The target is a DUF4325 domain-containing protein from Candidatus Nitrosocosmicus sp. SS.

Target sequence: MNMSNIPIISIKDSISPHLAIRKSVISFFEKDIIHNPSYQLKIDFSEVKSISHSFANQYLLSKKDVNKEINEINMPSNVAEMISLAQNAIDSPKRTEPIADQEIPTEELKQS

Starting nanobody, numbered sequentially rather than by an antibody scheme: QVQLQESGGGLVQAGGSLRLSCAASGRSVESMPMGWYRQAPGKERELVATILTSGYLFYADSVRGRFTIARDNAKNTVYLQMNSLNPEDTAVYYCNAKVFPGGSIAAEDYWGQGTQVTVSS

Predicted starting complex, target first:
Amino acid sequence: MNMSNIPIISIKDSISPHLAIRKSVISFFEKDIIHNPSYQLKIDFSEVKSISHSFANQYLLSKKDVNKEINEINMPSNVAEMISLAQNAIDSPKRTEPIADQEIPTEELKQS
Amino acid sequence: QVQLQESGGGLVQAGGSLRLSCAASGRSVESMPMGWYRQAPGKERELVATILTSGYLFYADSVRGRFTIARDNAKNTVYLQMNSLNPEDTAVYYCNAKVFPGGSIAAEDYWGQGTQVTVSS
Repeated sequence: MNMSNIPIISIKDSISPHLAIRKSVISFFEKDIIHNPSYQLKIDFSEVKSISHSFANQYLLSKKDVNKEINEINMPSNVAEMISLAQNAIDSPKRTEPIADQEIPTEELKQS
Repeated sequence: QVQLQESGGGLVQAGGSLRLSCAASGRSVESMPMGWYRQAPGKERELVATILTSGYLFYADSVRGRFTIARDNAKNTVYLQMNSLNPEDTAVYYCNAKVFPGGSIAAEDYWGQGTQVTVSS
């Protein structure tokens, strides 16, 4: 049922059109997701211009940890591509896992 | 809708190099994310390298600095240049393309048949 009572949260308005930083994901989930009384939420990706791999990775981790039904809507293709890539990287065997909490250098990832 | 054909696999000594090719048809390689995955015997398929439509490059940590993914738009082909090969790189290598119909994270995956790479010690 398409009822307007399911909260719709603009990620661009809550964070930025440029989704770049892990800490912004953590803050977004705490502020707008975790304490929202609704079990069902829609996250609206309208007007998002860019997304980093670090942001996409943290978004997926944070989404997995909440006990809510989250549906993404209006996702631009560049965002969908990056989130899909981040999911595939998470799903890869641990043999490719770094020994330490080492971040991938930004110049090799073309983060914006 | 998209068809992928890998080539260039074979037997190579440790320290050697090999270049894999993935010829695509049905859609331009620059209009969809393209990637290489590999699967060793008894293991799950793992992501090796990806190039997104934007040109963004990703490499698994185990291959970073040794492998390079590239597109040749004129030939509608994606390459994986593999240098400094070691026996742990032995696997069937698969080319992948993803097409996003729109609006969500859902993707249509297209896979090639795979090409065997064997690195002898």

Every structure and outcome here is a computed prediction, and none has been measured.

What does Y56P in the binder's CDR2 do to the starting design, our baseline? Predicted binding is much weaker. Y56 rests against target H53, M82 and L85, whereas the proline variant cannot be placed reliably on the target. Proline removes the broad aromatic surface and constrains the backbone, and either change could be responsible.

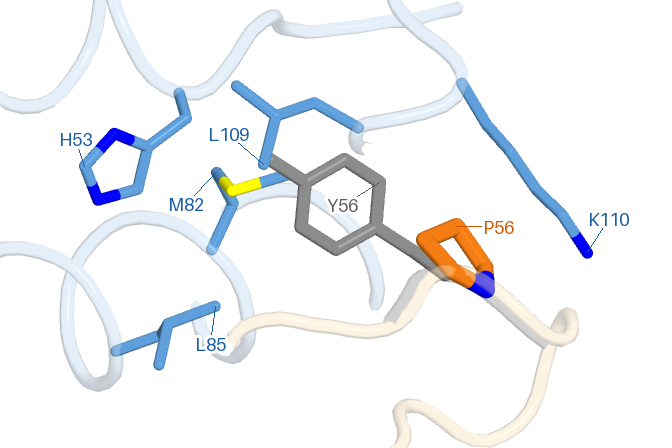
Y56P near target H53, M82 and L85, with the old side chain in gray, the new in orange and target residues in blue. These views use one predicted model apiece and draw its polar contacts as dashes; only those that persist from model to model count as bonds in the text.

How does the binder fare with L52E in CDR2 and F100L in CDR3? It is predicted to bind far worse, and its position becomes uncertain. L52 lies against target E81, M82 and L85, and F100 against target A80, E81 and S84. A glutamate beside a target glutamate and two hydrophobic residues looks unfavorable, but the substitutions are not tested separately.

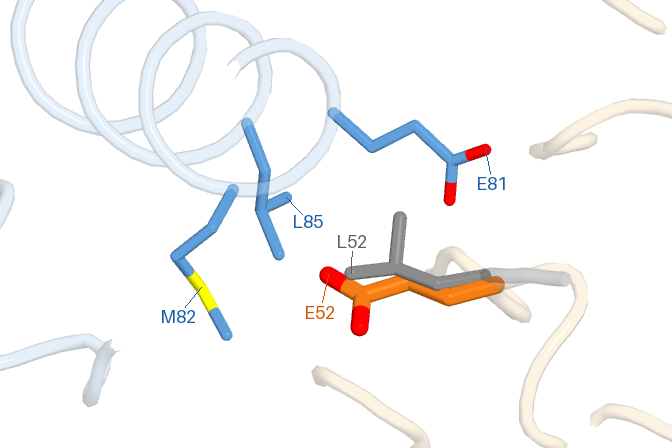
L52E with target E81, M82 and L85.

What follows from L57G in CDR2? It is predicted to destabilize the complex severely, leaving no dependable pose. L57 has no lasting contact with the target, so contacts do not explain this. Glycine may loosen the backbone between binder Y56 and F58, both of which touch the target.

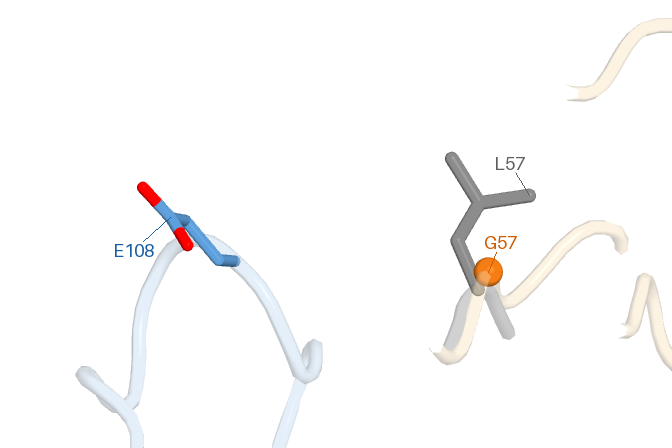
L57G with target E108.

What is the effect of T50L in CDR2? Predicted binding is far weaker. Both side chains touch target L85, but the bulkier leucine seems to displace the binder. Framework Y37 loses its hydrogen bond to target N88, E46 leaves target P93, and L47 leaves target A89. New contacts with target T96 and P98 apparently do not compensate.

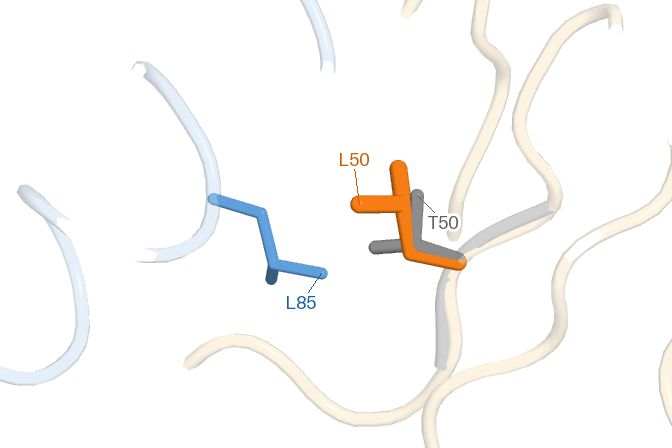
T50L with target L85.

How does K98D in CDR3 compare with the baseline? This variant is predicted to bind much worse. K98 only grazes target S84 and N88. With the charge reversed, the binder docks differently, and D98 forms a salt bridge with target R22, hydrogen-bonds to target H53 and touches target S54. Attractive local contacts can belong to a poorer complex overall.

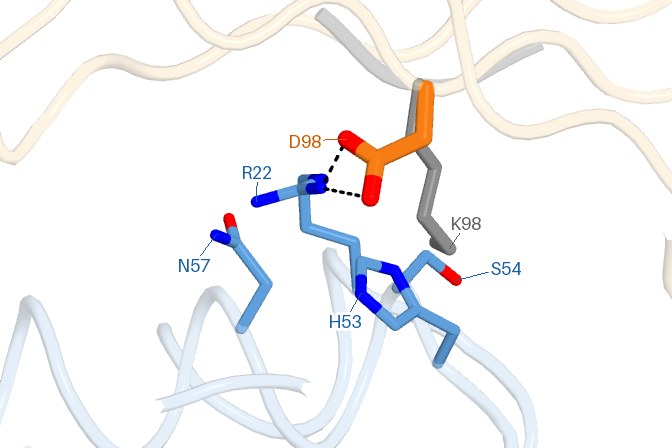
K98D with target R22, H53, S54 and N57.

What happens when L57M in CDR2 accompanies F100M in CDR3? The pair is predicted to stabilize the complex and becomes the baseline. Position 57 still makes no steady contact, while M100 covers target A80, E81 and S84 as phenylalanine did. After a shift in pose, binder I105 reaches target A80, and binder G103 loses its backbone hydrogen bond to target M75. Flexible methionine may let CDR3 settle differently, though neither substitution can be credited alone.

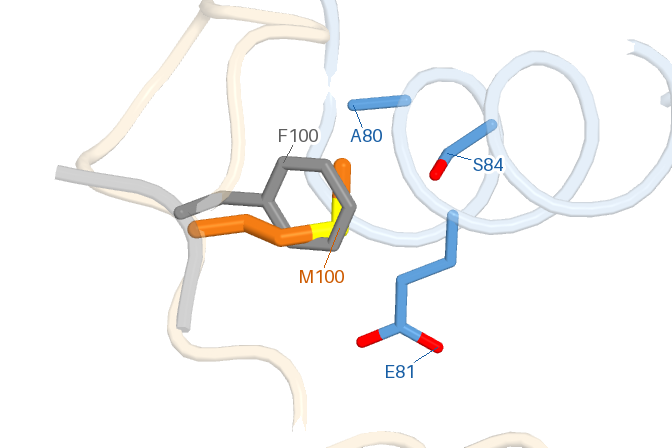
F100M with target A80, E81 and S84.

What does K98Q in CDR3 do? Predicted binding is stronger, and Q98 is carried forward. The pose shifts, yet glutamine only brushes target S84 and N88, like the lysine before it, so the contacts offer little explanation. A neutral amide may be easier to accommodate than a charge beside these polar residues.

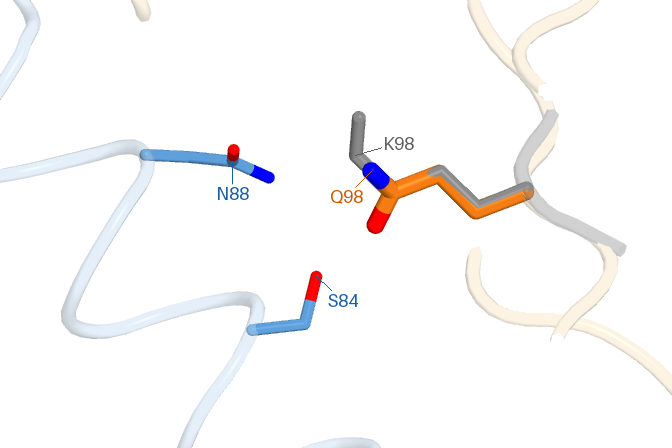
K98Q with target S84 and N88.

How does the complex respond to M100V in CDR3? Valine is predicted to destabilize it greatly. It keeps target A80 and E81 but loses target S84, and binder I105 slips off target A80. Although binder Y37 gains a hydrogen bond to target N88, the short, branched valine seems to lack the reach of methionine or phenylalanine.

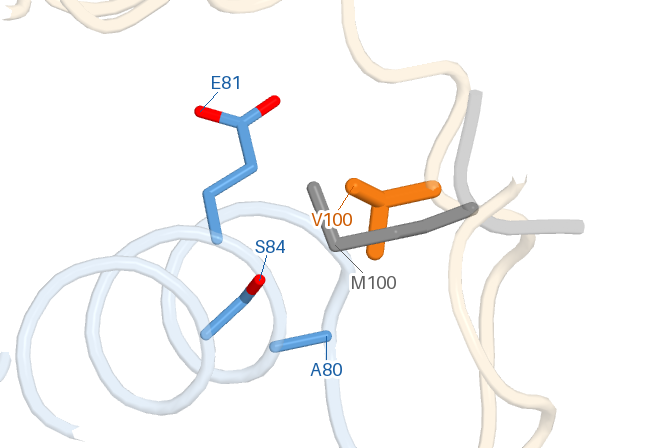
M100V with target A80, E81 and S84.

What comes of G55N in CDR2 together with G103D in CDR3? The variant is predicted to bind worse. Position 55 has no steady target contact either way, and D103 loses the glycine's faint contact with target M75 and A80. Binder Q98 does gain a hydrogen bond to target S84. These small changes explain little, but either loop may rely on the backbone freedom of glycine.

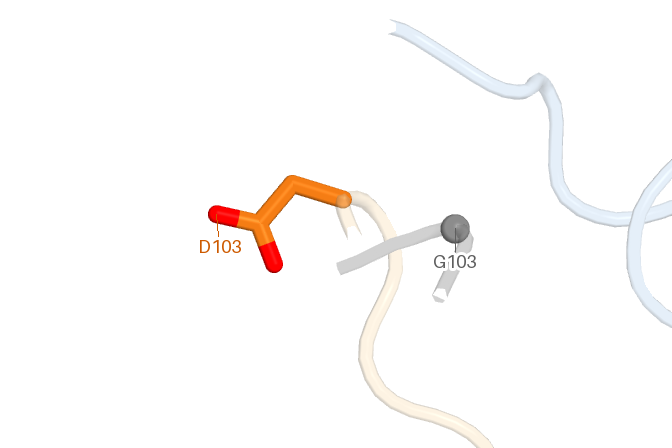
Close-up of G103D, with no target residue near enough to be drawn.

What about L52M in CDR2 combined with M100R in CDR3? Predicted binding is much weaker, and no convincing pose emerges. The old side chains both touch target E81, with L52 also covering target M82 and L85, and M100 target A80 and S84. Arginine might seem a natural partner for the glutamate, but it puts a bulky charge where nonpolar side chains have fitted. The loss could come from either substitution.

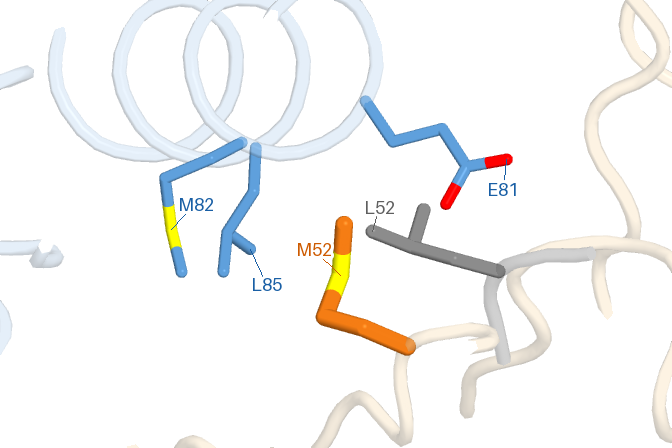
L52M with target E81, M82 and L85.

How does P33N in CDR1 fare? It is predicted to bind far worse. Asparagine touches target E81 just as proline does, but binder T53 loses its backbone hydrogen bond to that glutamate, and binder L52 loses target M82. Binder Y56 picks up target Q102 instead. The rigid proline may help hold neighboring CDR2 in register with the target helix.

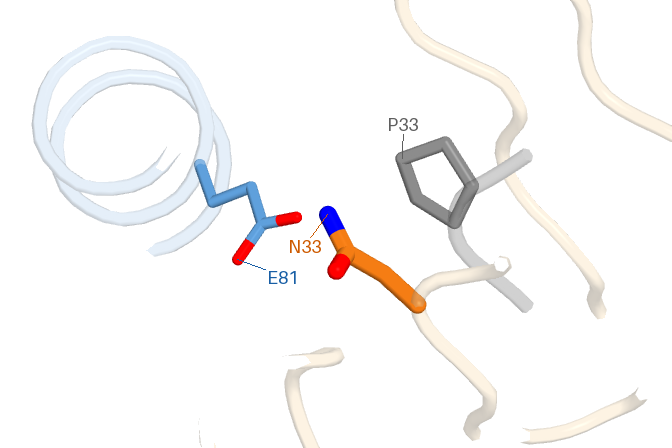
P33N with target E81.

What do E30S in CDR1 and M100F in CDR3 do together? Predicted binding is essentially unchanged, so the baseline stays. Position 30 makes no regular target contact, and phenylalanine covers target A80, E81 and S84 like methionine. As the pose shifts, binder Y37 and Q98 gain hydrogen bonds to target N88 and S84, respectively, while binder I105 loses target A80. Either large nonpolar residue seems workable at 100, unless E30S masks a difference.

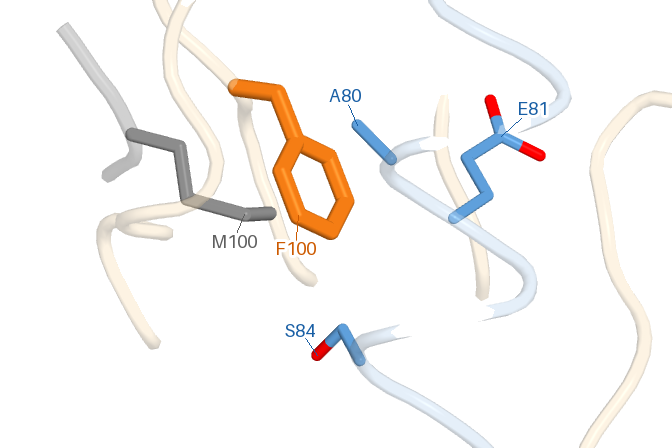
M100F with target A80, E81 and S84.

What results from G55Y in CDR2 with I105H in CDR3? Together they are predicted to destabilize the complex severely, and the binder's placement becomes unreliable. I105 sits on hydrophobic target M75, A80 and I83, which may suit the more polar histidine poorly. G55 has no steady contact, but tyrosine there could strain the loop, so the cause remains open.

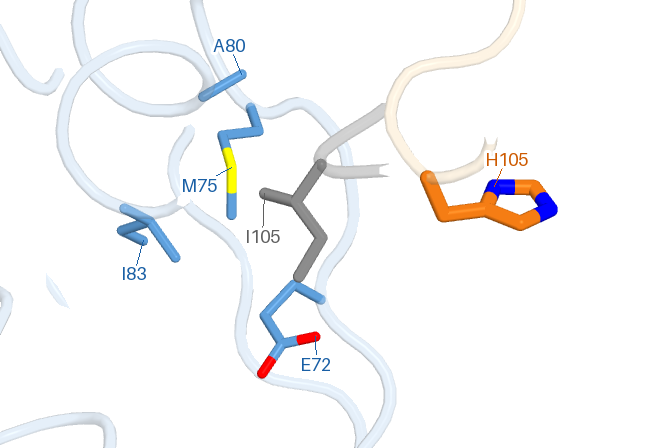
I105H with target E72, M75, A80 and I83.

Where does Q98M in CDR3 leave the binder? Predicted binding is far weaker. Whereas glutamine skims target S84 and N88, methionine lies against target H53, S54 and N57 in a different pose. Aspartate here also moved the binder, so the original arrangement may need a side chain that is both long and polar, as lysine and glutamine are.

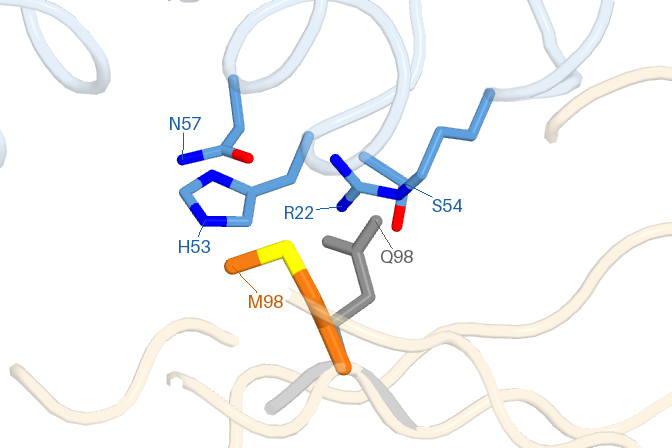
Q98M with target R22, H53, S54 and N57.

What is the effect of I105Y in CDR3? The variant is predicted to bind better and becomes the baseline. Tyrosine keeps isoleucine's contacts with target M75, A80 and I83, adds target L60, E72 and S84, and hydrogen-bonds to target K63. In the shifted pose, binder Q98 bonds to target S84, and binder G103 recovers its backbone bond to target M75. The large ring probably covers the hydrophobic patch more fully, while its hydroxyl suits the polar rim.

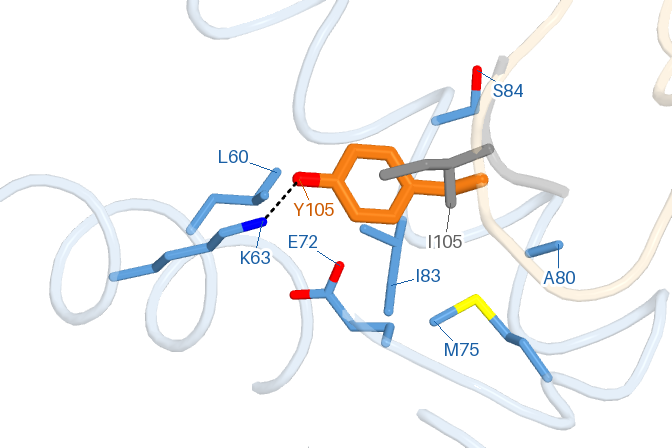
I105Y with target L60, K63, E72, M75, A80, I83 and S84.

How do T50N and F58V, both in CDR2, affect the complex? Predicted binding is much weaker. N50 still touches target L85, while V58 keeps target H53 and L85 but trades target A89 for M82. The binder shifts, pulling framework E46 from target P93 and L47 from target N88 and A89. L47 gains target L85, and binder Y105 a backbone hydrogen bond to target S84, apparently too little to offset this. Either substitution could contribute.

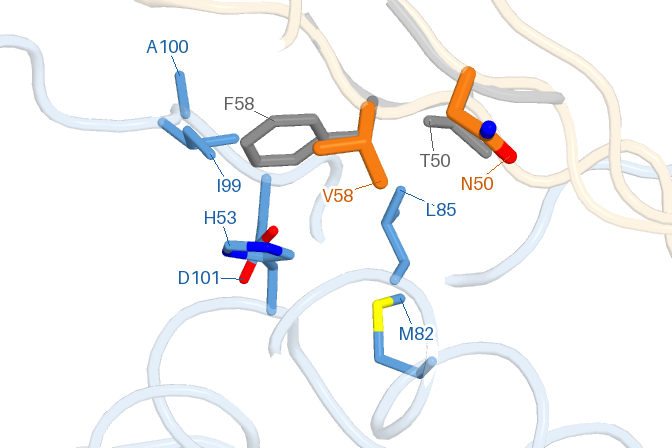
F58V and T50N with target H53, M82, L85, I99, A100 and D101.

What does S104A in CDR3 do? It is predicted to destabilize the complex. Serine only grazes target E72, M75 and A80, whereas alanine packs against target A80 and I83. The pose shifts, however, and although binder M100 gains target S84, Y105 loses it and G103 loses its backbone bond to target M75. Closer packing at one position seems to cost its neighbors their fit.

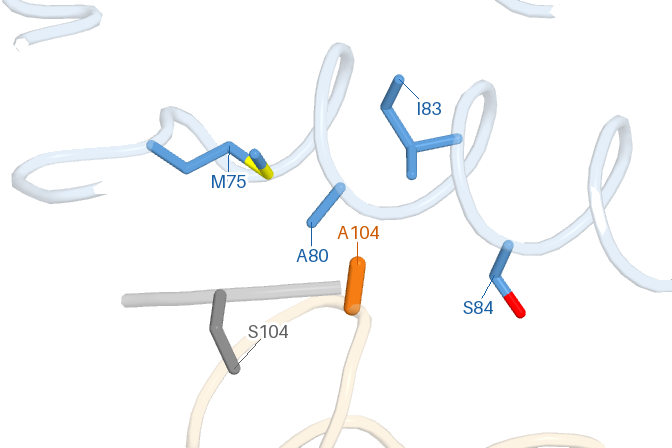
S104A with target M75, A80, I83 and S84.

How does F58I in CDR2 compare with the baseline? It is predicted to bind much worse. Phenylalanine spans target H53, L85 and A89, but isoleucine retains only L85. The binder shifts, and framework E46 and L47 lose their packing on target P93, N88 and A89, as they did in the variant containing F58V. Hydrophobicity alone appears insufficient, and the broad ring probably helps keep the framework seated.

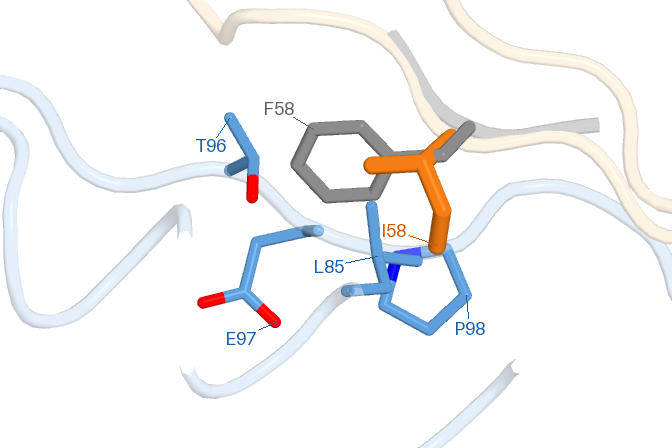
F58I with target L85, T96, E97 and P98.

The best design carries L57M, K98Q, F100M and I105Y. It is predicted to bind much better than the starting nanobody, with a confidently modelled interface.

Final sequence: QVQLQESGGGLVQAGGSLRLSCAASGRSVESMPMGWYRQAPGKERELVATILTSGYMFYADSVRGRFTIARDNAKNTVYLQMNSLNPEDTAVYYCNAQVMPGGSYAAEDYWGQGTQVTVSS

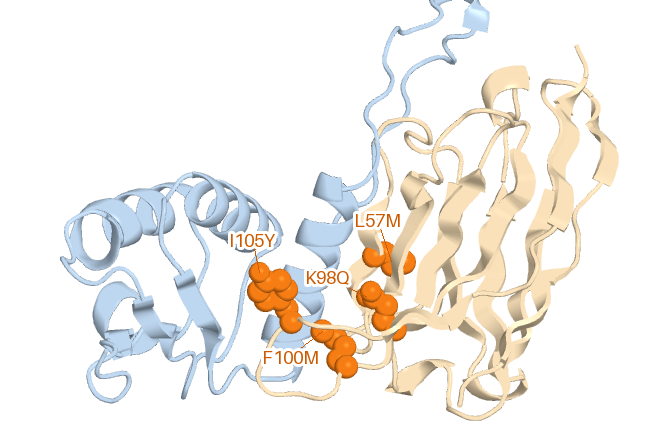
The final complex, with the target in pale blue, the binder in pale orange and side chains that differ from the start as orange spheres.

The predictions favor a binder that covers the target helix from A80 to A89. In CDR2, that means aromatic Y56 and F58 and nonpolar L52 around target L85, a compact T50 beside them, and T53 hydrogen-bonded to target E81, apparently supported by P33 in CDR1. Binder framework residues E46 and L47 extend the interface to target N88, A89, S92 and P93.

In CDR3, the predictions favor a neutral, polar glutamine at 98 facing target S84, and methionine or phenylalanine at 100 over target A80 and E81. Tyrosine at 105 covers the patch around target M75 and I83 and reaches target K63, while G103 and S104 appear to keep the loop placed for a backbone bond to target M75.

They disfavor proline at binder position 56, glycine at 57, asparagine at 33, leucine at 50, aspartate or methionine at 98, alanine at 104, and smaller branched side chains at 58 or 100. Replacing L52, G55 or G103 also looks risky, though each is tested only alongside another substitution. New contacts tend not to pay when they cost the existing hold on the helix.